Designing a minibinder against a bacterial thioesterase superfamily protein

Our target is a bacterial thioesterase superfamily protein, with this sequence: MREITFSGEIEVRYSDLDAYGHVNHATYFTYLETVRTKVFLYEFNELIKQGIYLIIVNASCDFKHPIHLGDKVIVSFNLKELKRTSFTLTYSIHNGSGLEYATAQTTLVSYDNNRKKAVPLPDLILSKFS

The binder starts out as: SPSAYKRPYYYALWYARRGELEKSLAELREAFRALGGDREARRELVREVERRARSFFSGPGEEEKMRRFFEAVRRLAQ

Backbone model:
């Protein structure tokens, strides 16, 4: 059986670079967010109308190879763990040709902003991964 | 509600993808319970499970496991 994989391309910007000409490590998390948001844009917008936010409660990244201006950068992710009020995504940041710049994980919680509580994952999110 | 079966159904697909078939069947039991005595809806859910989950068993030696899983699903629907 094969996992459902989502992906998107990142355009590296000059402003992403540190003084050494490498993408700043903190920016890798922005790349994860950029692709995650593109993939889930409809779902996130619909849930916000209901006062439901998907909020990050944990994020980690293992940095393997530097990214430079002009590099081909793809963020791919799939579901690693599915719980009642949370889910964990696992990511690969890679060049599409066998070089992996980094791996990462984020855990998101379904949060009802009106009740100030975690709530069961909405069907809209569950159906995305099925 | 008429869509109450969907939540446990989505978790059942997740567990089946991972090969956690007993957990998948537990969720399907809840999905069938949510459909109640609606026999047509229960048959349709069986068909949908068989359609969606067949590819989860595409490796060598997986056919017997698939057969047992689908038989268990049909039993839950009865």
């Amino acid at each position: 059986m094969r996992e459902i994989t989502f992906s998107g391309e990142i355009e590296v910007r000059y402003s992403d670079l540190d003084a050494y000409g490498h993408v700043n490590h903190a920016t890798y998390f922005t790349y994860l967010e950029t692709v995650r948001t593109k993939v889930f844009l409809y779902e996130f917008n619909e849930l916000i109308k209901q006062g439901i936010y998907l909020i990050i409660v944990n994020a980690s990244c293992d940095f393997k190879h530097p990214i430079h201006l002009g590099d081909k950068v793809i963020v791919s992710f799939n579901l690693k763990e599915l719980k009642r009020t949370s889910f964990t995504l696992t990511y690969s940041i890679h060049n599409g040709s066998g070089l992996e710049y980094a791996t990462a994980q984020t855990t998101l919680v379904s949060y009802d902003n009106n009740r100030k509580k975690a709530v069961p994952l909405p069907d809209l999110i569950l159906s995305k991964f099925s | 509600s008429p869509s109450a079966y969907k939540r446990p159904y989505y978790y059942a697909l997740w567990y089946a993808r991972r090969g956690e078939l007993e957990k998948s069947l537990a969720e399907l039991r809840e999905a069938f319970r949510a459909l109640g005595g609606d026999r047509e809806a229960r048959r349709e859910l069986v068909r949908e499970v068989e359609r969606r989950a067949r590819s989860f068993f595409s490796g060598p030696g997986e056919e017997e496991k698939m057969r047992r899983f689908f038989e268990a699903v049909r039993r839950l629907a009865q």

Every structure and binding outcome here is a computed prediction, with no experiment behind it.

We begin with Arg17→Ala/Met66→Gln on the binder, which, according to the structural model, decreases binding. Arg17, on the first helix, hydrogen-bonds to the backbone of the target's Arg2 and lies against its Ile4. Alanine does neither and rests on the target's Met1. Position 66 has no lasting target contact either way, so I suspect the alanine, though the pair cannot prove it.

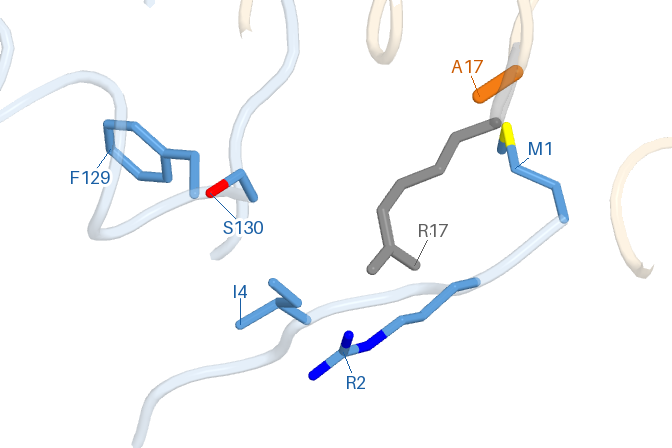
Arg17→Ala beside the target's Met1, Arg2 and Ile4, with the old side chain gray, the new one orange and target residues blue. The close-ups each come from a single predicted structure, whose polar contacts are dashed; the description keeps to bonds found in a majority of the models.

Next, Arg17→Ser/Phe56→Glu: predicted binding is far down against the parent, our best design so far. No reliable complex emerges. Serine gives up arginine's reach, while glutamate puts a charge where a third-helix phenylalanine grazed the target's Met1. Either could be responsible.

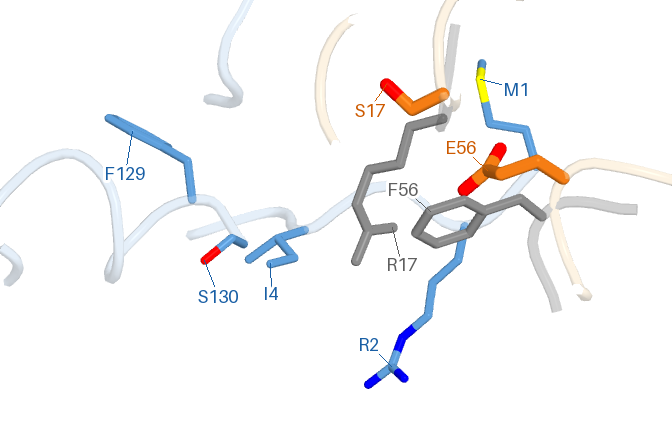
Arg17→Ser/Phe56→Glu near the target's Met1, Arg2 and Ile4.

The Arg17→Asn variant roughly matches the parent in predicted binding, and the parent stays. Asparagine's amide keeps the hydrogen bond to the target's Arg2 backbone, and the residue nestles against Met1 and Arg2. The binder's Phe56 also meets that arginine. Apparently the bond matters more here than a positive charge.

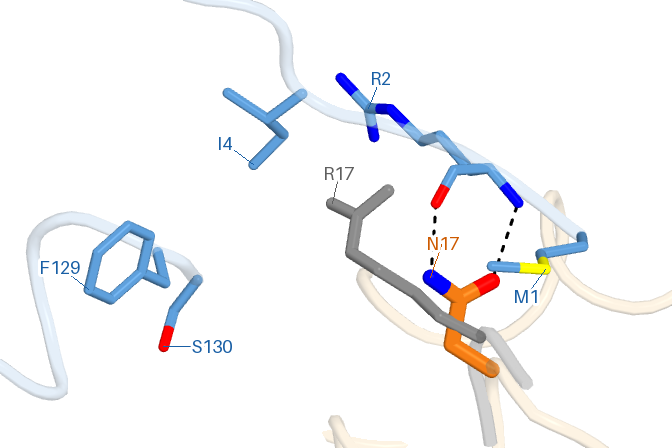
Arg17→Asn with the target's Met1, Arg2 and Ile4.

Were the binder to take on Leu13→Phe/Phe56→Met, we would expect a loss of binding. Leu13 only brushes the target's Ser130, as Phe56 does its Met1, and neither replacement holds a contact. Such faint interactions explain little of the result.

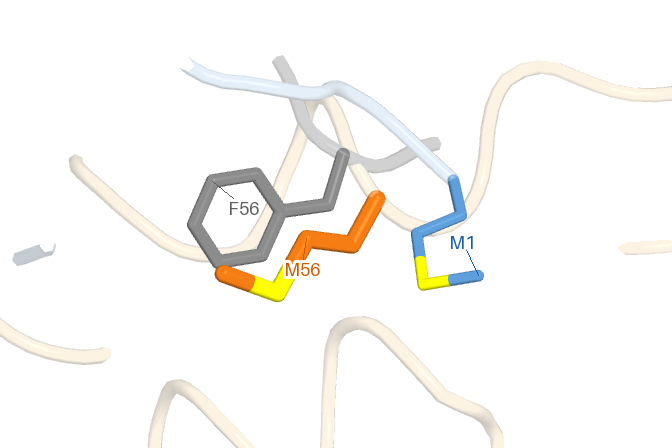
Phe56→Met beside the target's Met1.

For predicted binding, Tyr11→Arg is harmful. The first-helix tyrosine covers the target's Leu82, Lys83 and Leu126 and hydrogen-bonds to the Lys83 backbone. Arginine keeps only the leucines, and the binder's Arg7 loses its bond to the target's Arg84 backbone. New contacts elsewhere, including a salt bridge from binder Arg18 to target Glu3, seem not to repay those two bonds.

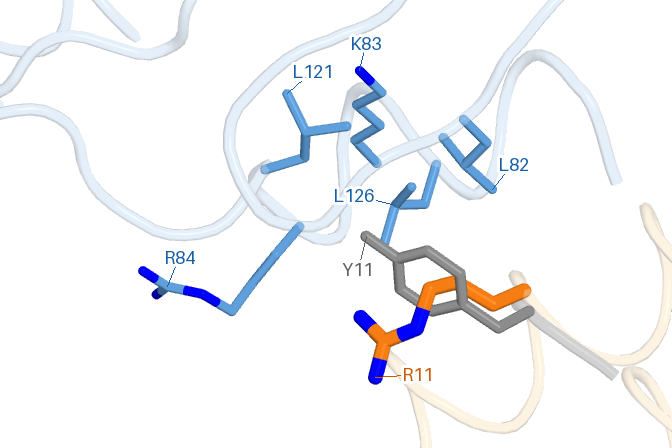
Tyr11→Arg among the target's Leu82, Lys83, Arg84 and Leu126.

The model has Tyr11→Asp/Arg17→Tyr decreasing binding sharply, with no dependable placement on the target. Aspartate would bring a short, charged group toward the target's Leu82 and Leu126, and tyrosine a rigid ring toward its Arg2. This variant cannot separate the two.

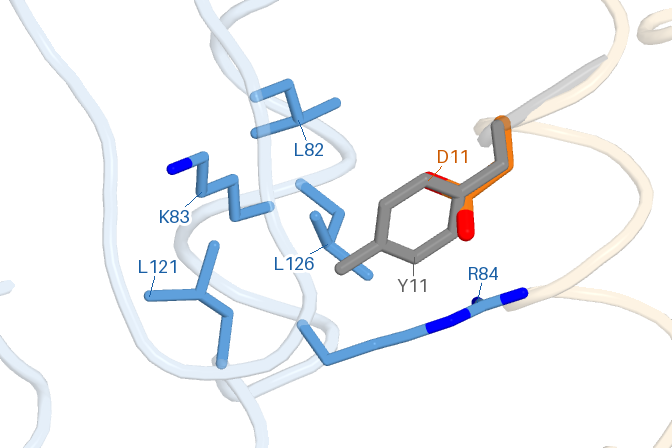
Tyr11→Asp, laid onto the parent's pose, near the target's Leu82, Lys83 and Leu126.

With Arg7→Leu/Phe56→Tyr, predicted binding is far below the parent's, and the pose is uncertain. Arg7, early in the first helix, lies on the target's Pro120 and bonds to the backbones of its Arg84 and Leu121. Leucine's side chain cannot make those bonds, but the added hydroxyl at 56 may matter too.

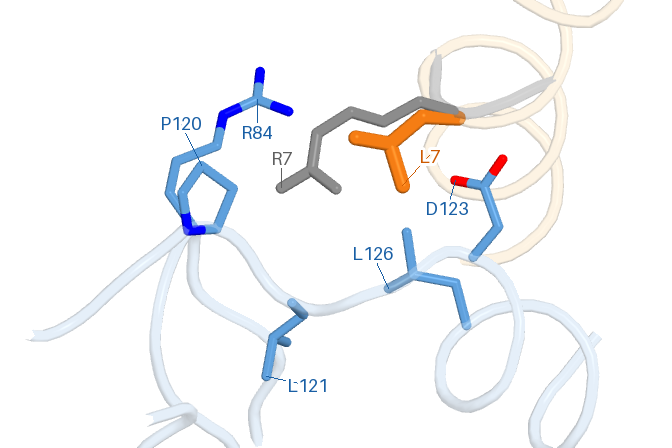
Arg7→Leu, laid onto the parent's pose, near the target's Arg84, Pro120 and Leu121.

Tyr11→Pro underperforms the parent by a wide predicted margin and yields no convincing complex. Beyond removing the ring that covers the target's Leu82 and Leu126, proline lacks a backbone NH and probably distorts the binding helix.

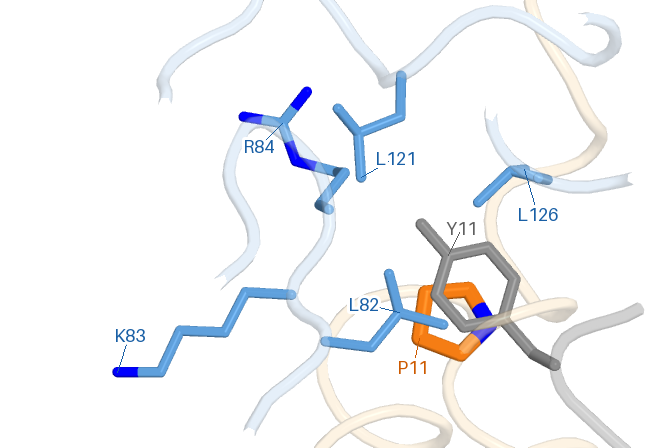
Tyr11→Pro with the target's Leu82, Lys83 and Leu126.

Were we to make Arg17→Tyr alone, the expected result would be a large loss of binding. Again the binder finds no clear pose. A bulky ring presumably fits poorly by the target's Arg2, where arginine and asparagine both bond. This change could therefore account for the earlier pair's result without the aspartate.

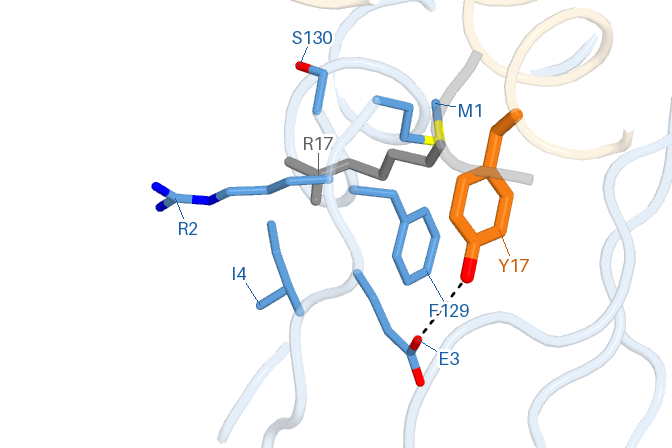
Arg17→Tyr near the target's Met1, Arg2, Glu3 and Ile4.

Tyr10→His/Trp14→Leu is very harmful to modelled binding and leaves the complex unresolved. Both sit on the first helix: Tyr10 meets the target's Asp123, Leu126, Ser127 and Ser130, and Trp14 spans its strand from Leu79 to Leu82. Both replacements are smaller and histidine is more polar, but we cannot assign the blame.

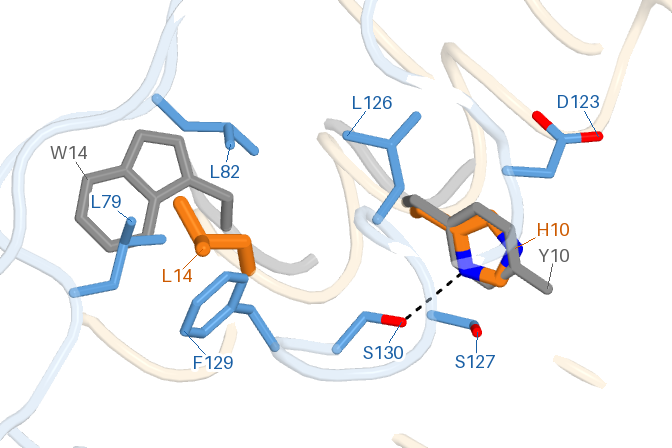
Tyr10→His/Trp14→Leu facing the target's Leu79, Leu82, Asp123 and Leu126.

According to the model, Arg7→Ser increases binding, and this variant becomes the parent. Serine surrenders the backbone bonds to the target's Arg84 and Leu121 and only skims its Asp123 and Leu126. The contacts do not explain the gain; perhaps a small residue lets the helix settle more comfortably.

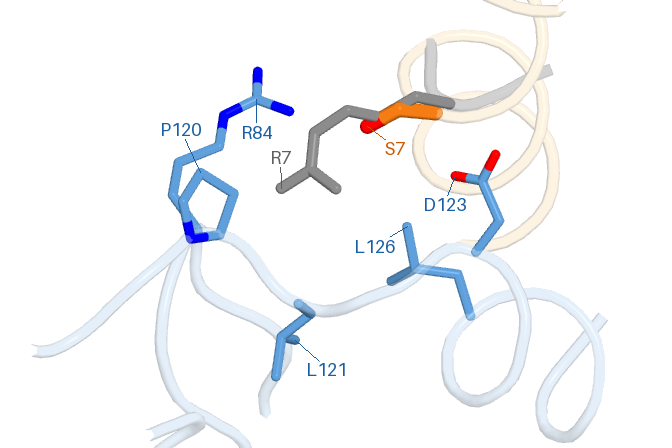
Arg7→Ser with the target's Arg84, Leu121, Asp123 and Leu126.

Now Ser7→Arg/Trp14→Ala: predicted binding falls far below the new parent's, without a trustworthy pose. The starting design docked with Arg7, so the likelier cause is alanine leaving the target's Leu79 to Leu82 strand uncovered.

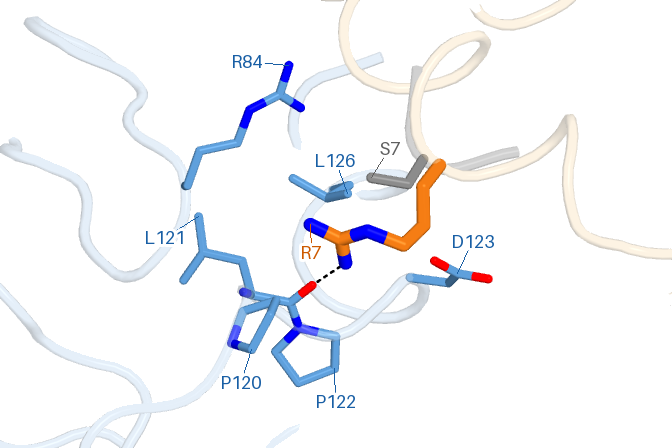
Ser7→Arg near the target's Arg84, Pro120, Leu121 and Asp123.

Tyr11→Arg/Ser58→Glu outperforms the parent in the prediction and is carried forward. This time Arg11 lies on the target's Leu82 and Leu126 and also bonds to the backbones of Lys83 and Arg84. Glu58, in a binder loop, just reaches the target's Arg2. The binder's Arg18 trades a bond to the target's Lys80 backbone for a salt bridge with Glu3, its Arg17 gains a bond to target Ser130, and its Glu27 loses a salt bridge to target Arg84.

Why does Arg11 fare differently now? With Arg7 gone, it may have the target's Arg84 backbone to itself, although Glu58 could also contribute.

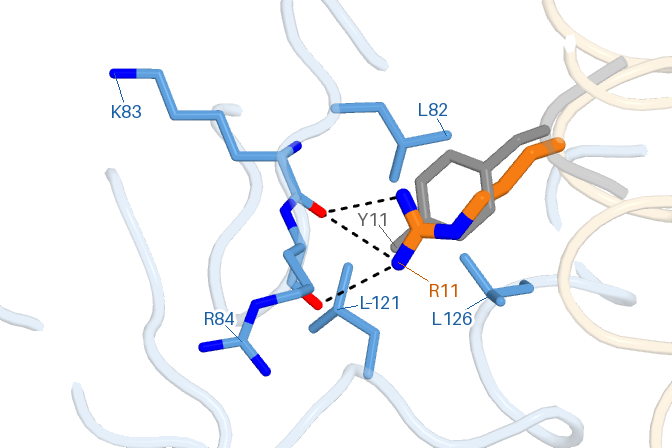
Tyr11→Arg beside the target's Leu82, Lys83, Arg84 and Leu126.

If the binder took on Lys6→Arg/Tyr10→Trp, we would predict a large loss of binding. Locally, Arg6 gains a salt bridge to the target's Asp123, and Trp10 keeps tyrosine's partners while adding a backbone hydrogen bond with Ser130. But the binder's Arg11 loses both backbone bonds, and its Ser55 loses one with the target's Arg2. The larger residues may be shifting the whole binder.

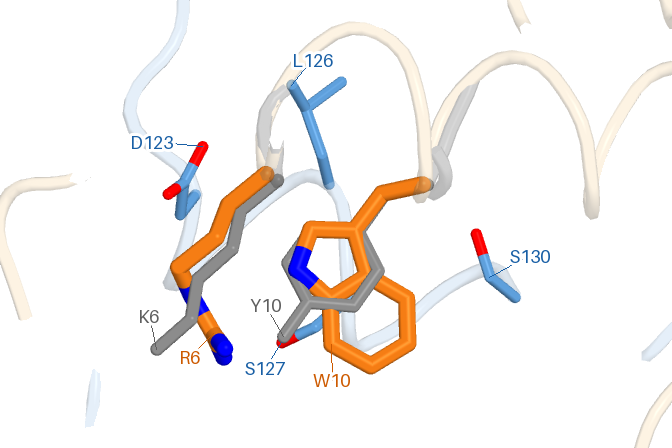
Lys6→Arg/Tyr10→Trp against the target's Asp123, Leu126, Ser127 and Ser130.

Ser7→Arg/Arg11→Phe is strongly harmful to predicted binding. Arg7 recovers its old bonds, replacing the backbone hydrogen bond Ser7 now makes with the target's Asp123. Phenylalanine covers the target's Leu82, Lys83 and Leu126, but its ring cannot bond to their backbone. Further along, the binder's Leu13 and Arg17 release the target's Ser130, and the bridge to its Glu3 goes. Hydrophobic cover at 11 seems insufficient, at least alongside Arg7.

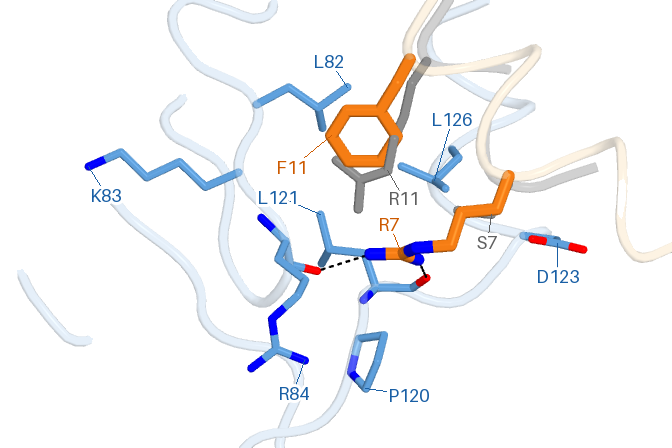
Ser7→Arg/Arg11→Phe among the target's Leu82, Lys83, Arg84, Leu121 and Asp123.

Applied to the current parent, Ser7→Arg/Trp14→Ala again decreases modelled binding steeply. No credible complex forms, so Arg11 and Glu58 apparently cannot offset losing both the small residue at 7 and the bulk at 14.

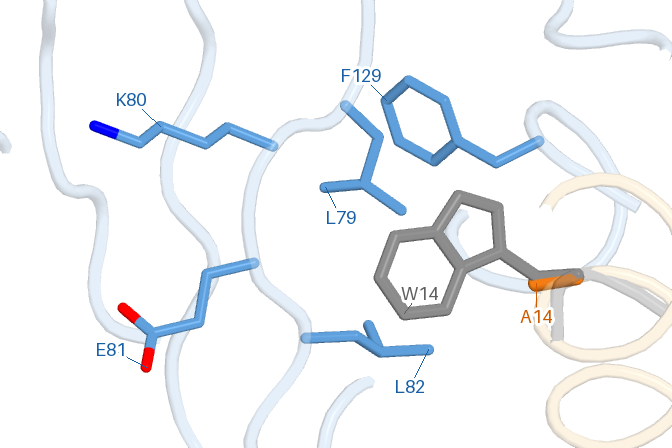
Trp14→Ala, laid onto the parent's pose, beside the target's Leu79, Lys80, Glu81 and Leu82.

With Tyr10→Leu/Trp14→Ile, predicted binding is up, and we have a new parent. Leu10 keeps just the target's Asp123 and Leu126. Ile14 leaves most of the strand and fits against the target's Leu82, Leu126, Phe129 and Ser130, a largely nonpolar patch suited to a branched hydrocarbon. The binder's Ser7 adds a side-chain hydrogen bond to target Asp123, and its Arg11 leans on target Arg84 despite their like charges. So aromatic rings are dispensable here, though the credit belongs to the pair, and histidine with leucine did not achieve the same in the starting design.

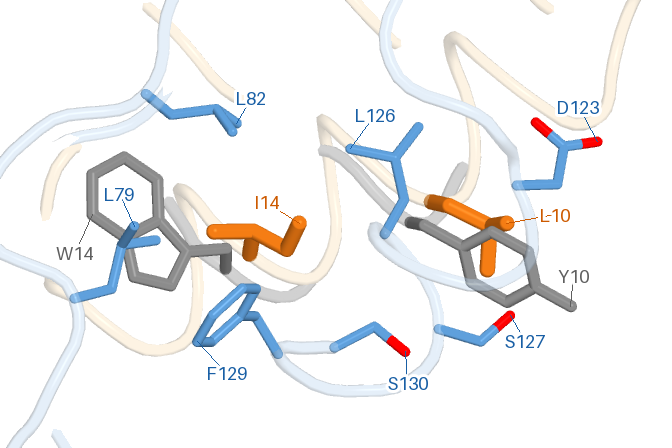
Tyr10→Leu/Trp14→Ile with the target's Leu82, Asp123, Leu126, Phe129 and Ser130.

The Phe56→Ile variant falls far short of the parent in predicted binding. Phe56 now shares a backbone-to-backbone hydrogen bond with the target's Met1, whereas isoleucine only grazes Arg2. The binder's Arg17 also shifts its packing from the target's Arg2 to Ser130, and Ser7 loses its side-chain bond to target Asp123. Branching close to the backbone may disturb the local geometry and unsettle the wider interface.

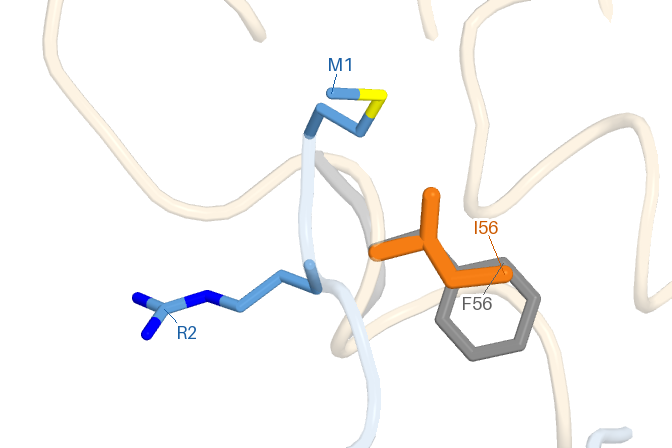
Phe56→Ile near the target's Met1 and Arg2.

The best design overall carries Arg7→Ser/Tyr10→Leu/Tyr11→Arg/Trp14→Ile/Ser58→Glu. Its modelled interface is confident, and its predicted binding is far better than at the start. Its sequence is: SPSAYKSPYLRALIYARRGELEKSLAELREAFRALGGDREARRELVREVERRARSFFEGPGEEEKMRRFFEAVRRLAQ

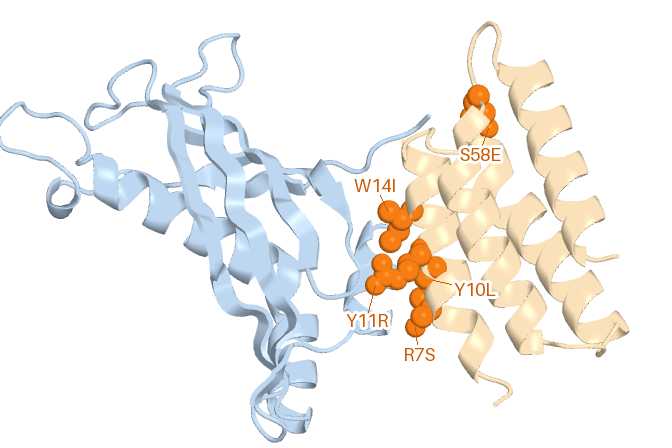
The final complex, with the target pale blue, the binder pale orange and side chains that differ from the start as orange spheres.

So what does this target want? The predictions favor a first helix that lays compact hydrophobic residues, Leu10 and Ile14 together, over the patch formed by the target's Leu82, Leu126 and Phe129, with binder Tyr15 also meeting Leu82. Around that patch they favor hydrogen bonds: a small serine at 7 for the target's Asp123, arginine at 11 for its Lys83 and Arg84 backbone (in the company of Ser7 and Glu58), and arginine at 17, or asparagine in the starting design, for its Arg2 backbone. At the rim, the favored design keeps Phe56 by the target's Met1 and pairs binder Arg18, Glu27 and Glu58 with target Glu3, Arg84 and Arg2, respectively.

The predictions argue against proline at 11, tyrosine at 17, isoleucine at 56 and a return to arginine at 7. Tested only in pairs, alanine at 14 and tryptophan at 10 also look best avoided, as does any local gain that costs the backbone bonds elsewhere on the helix.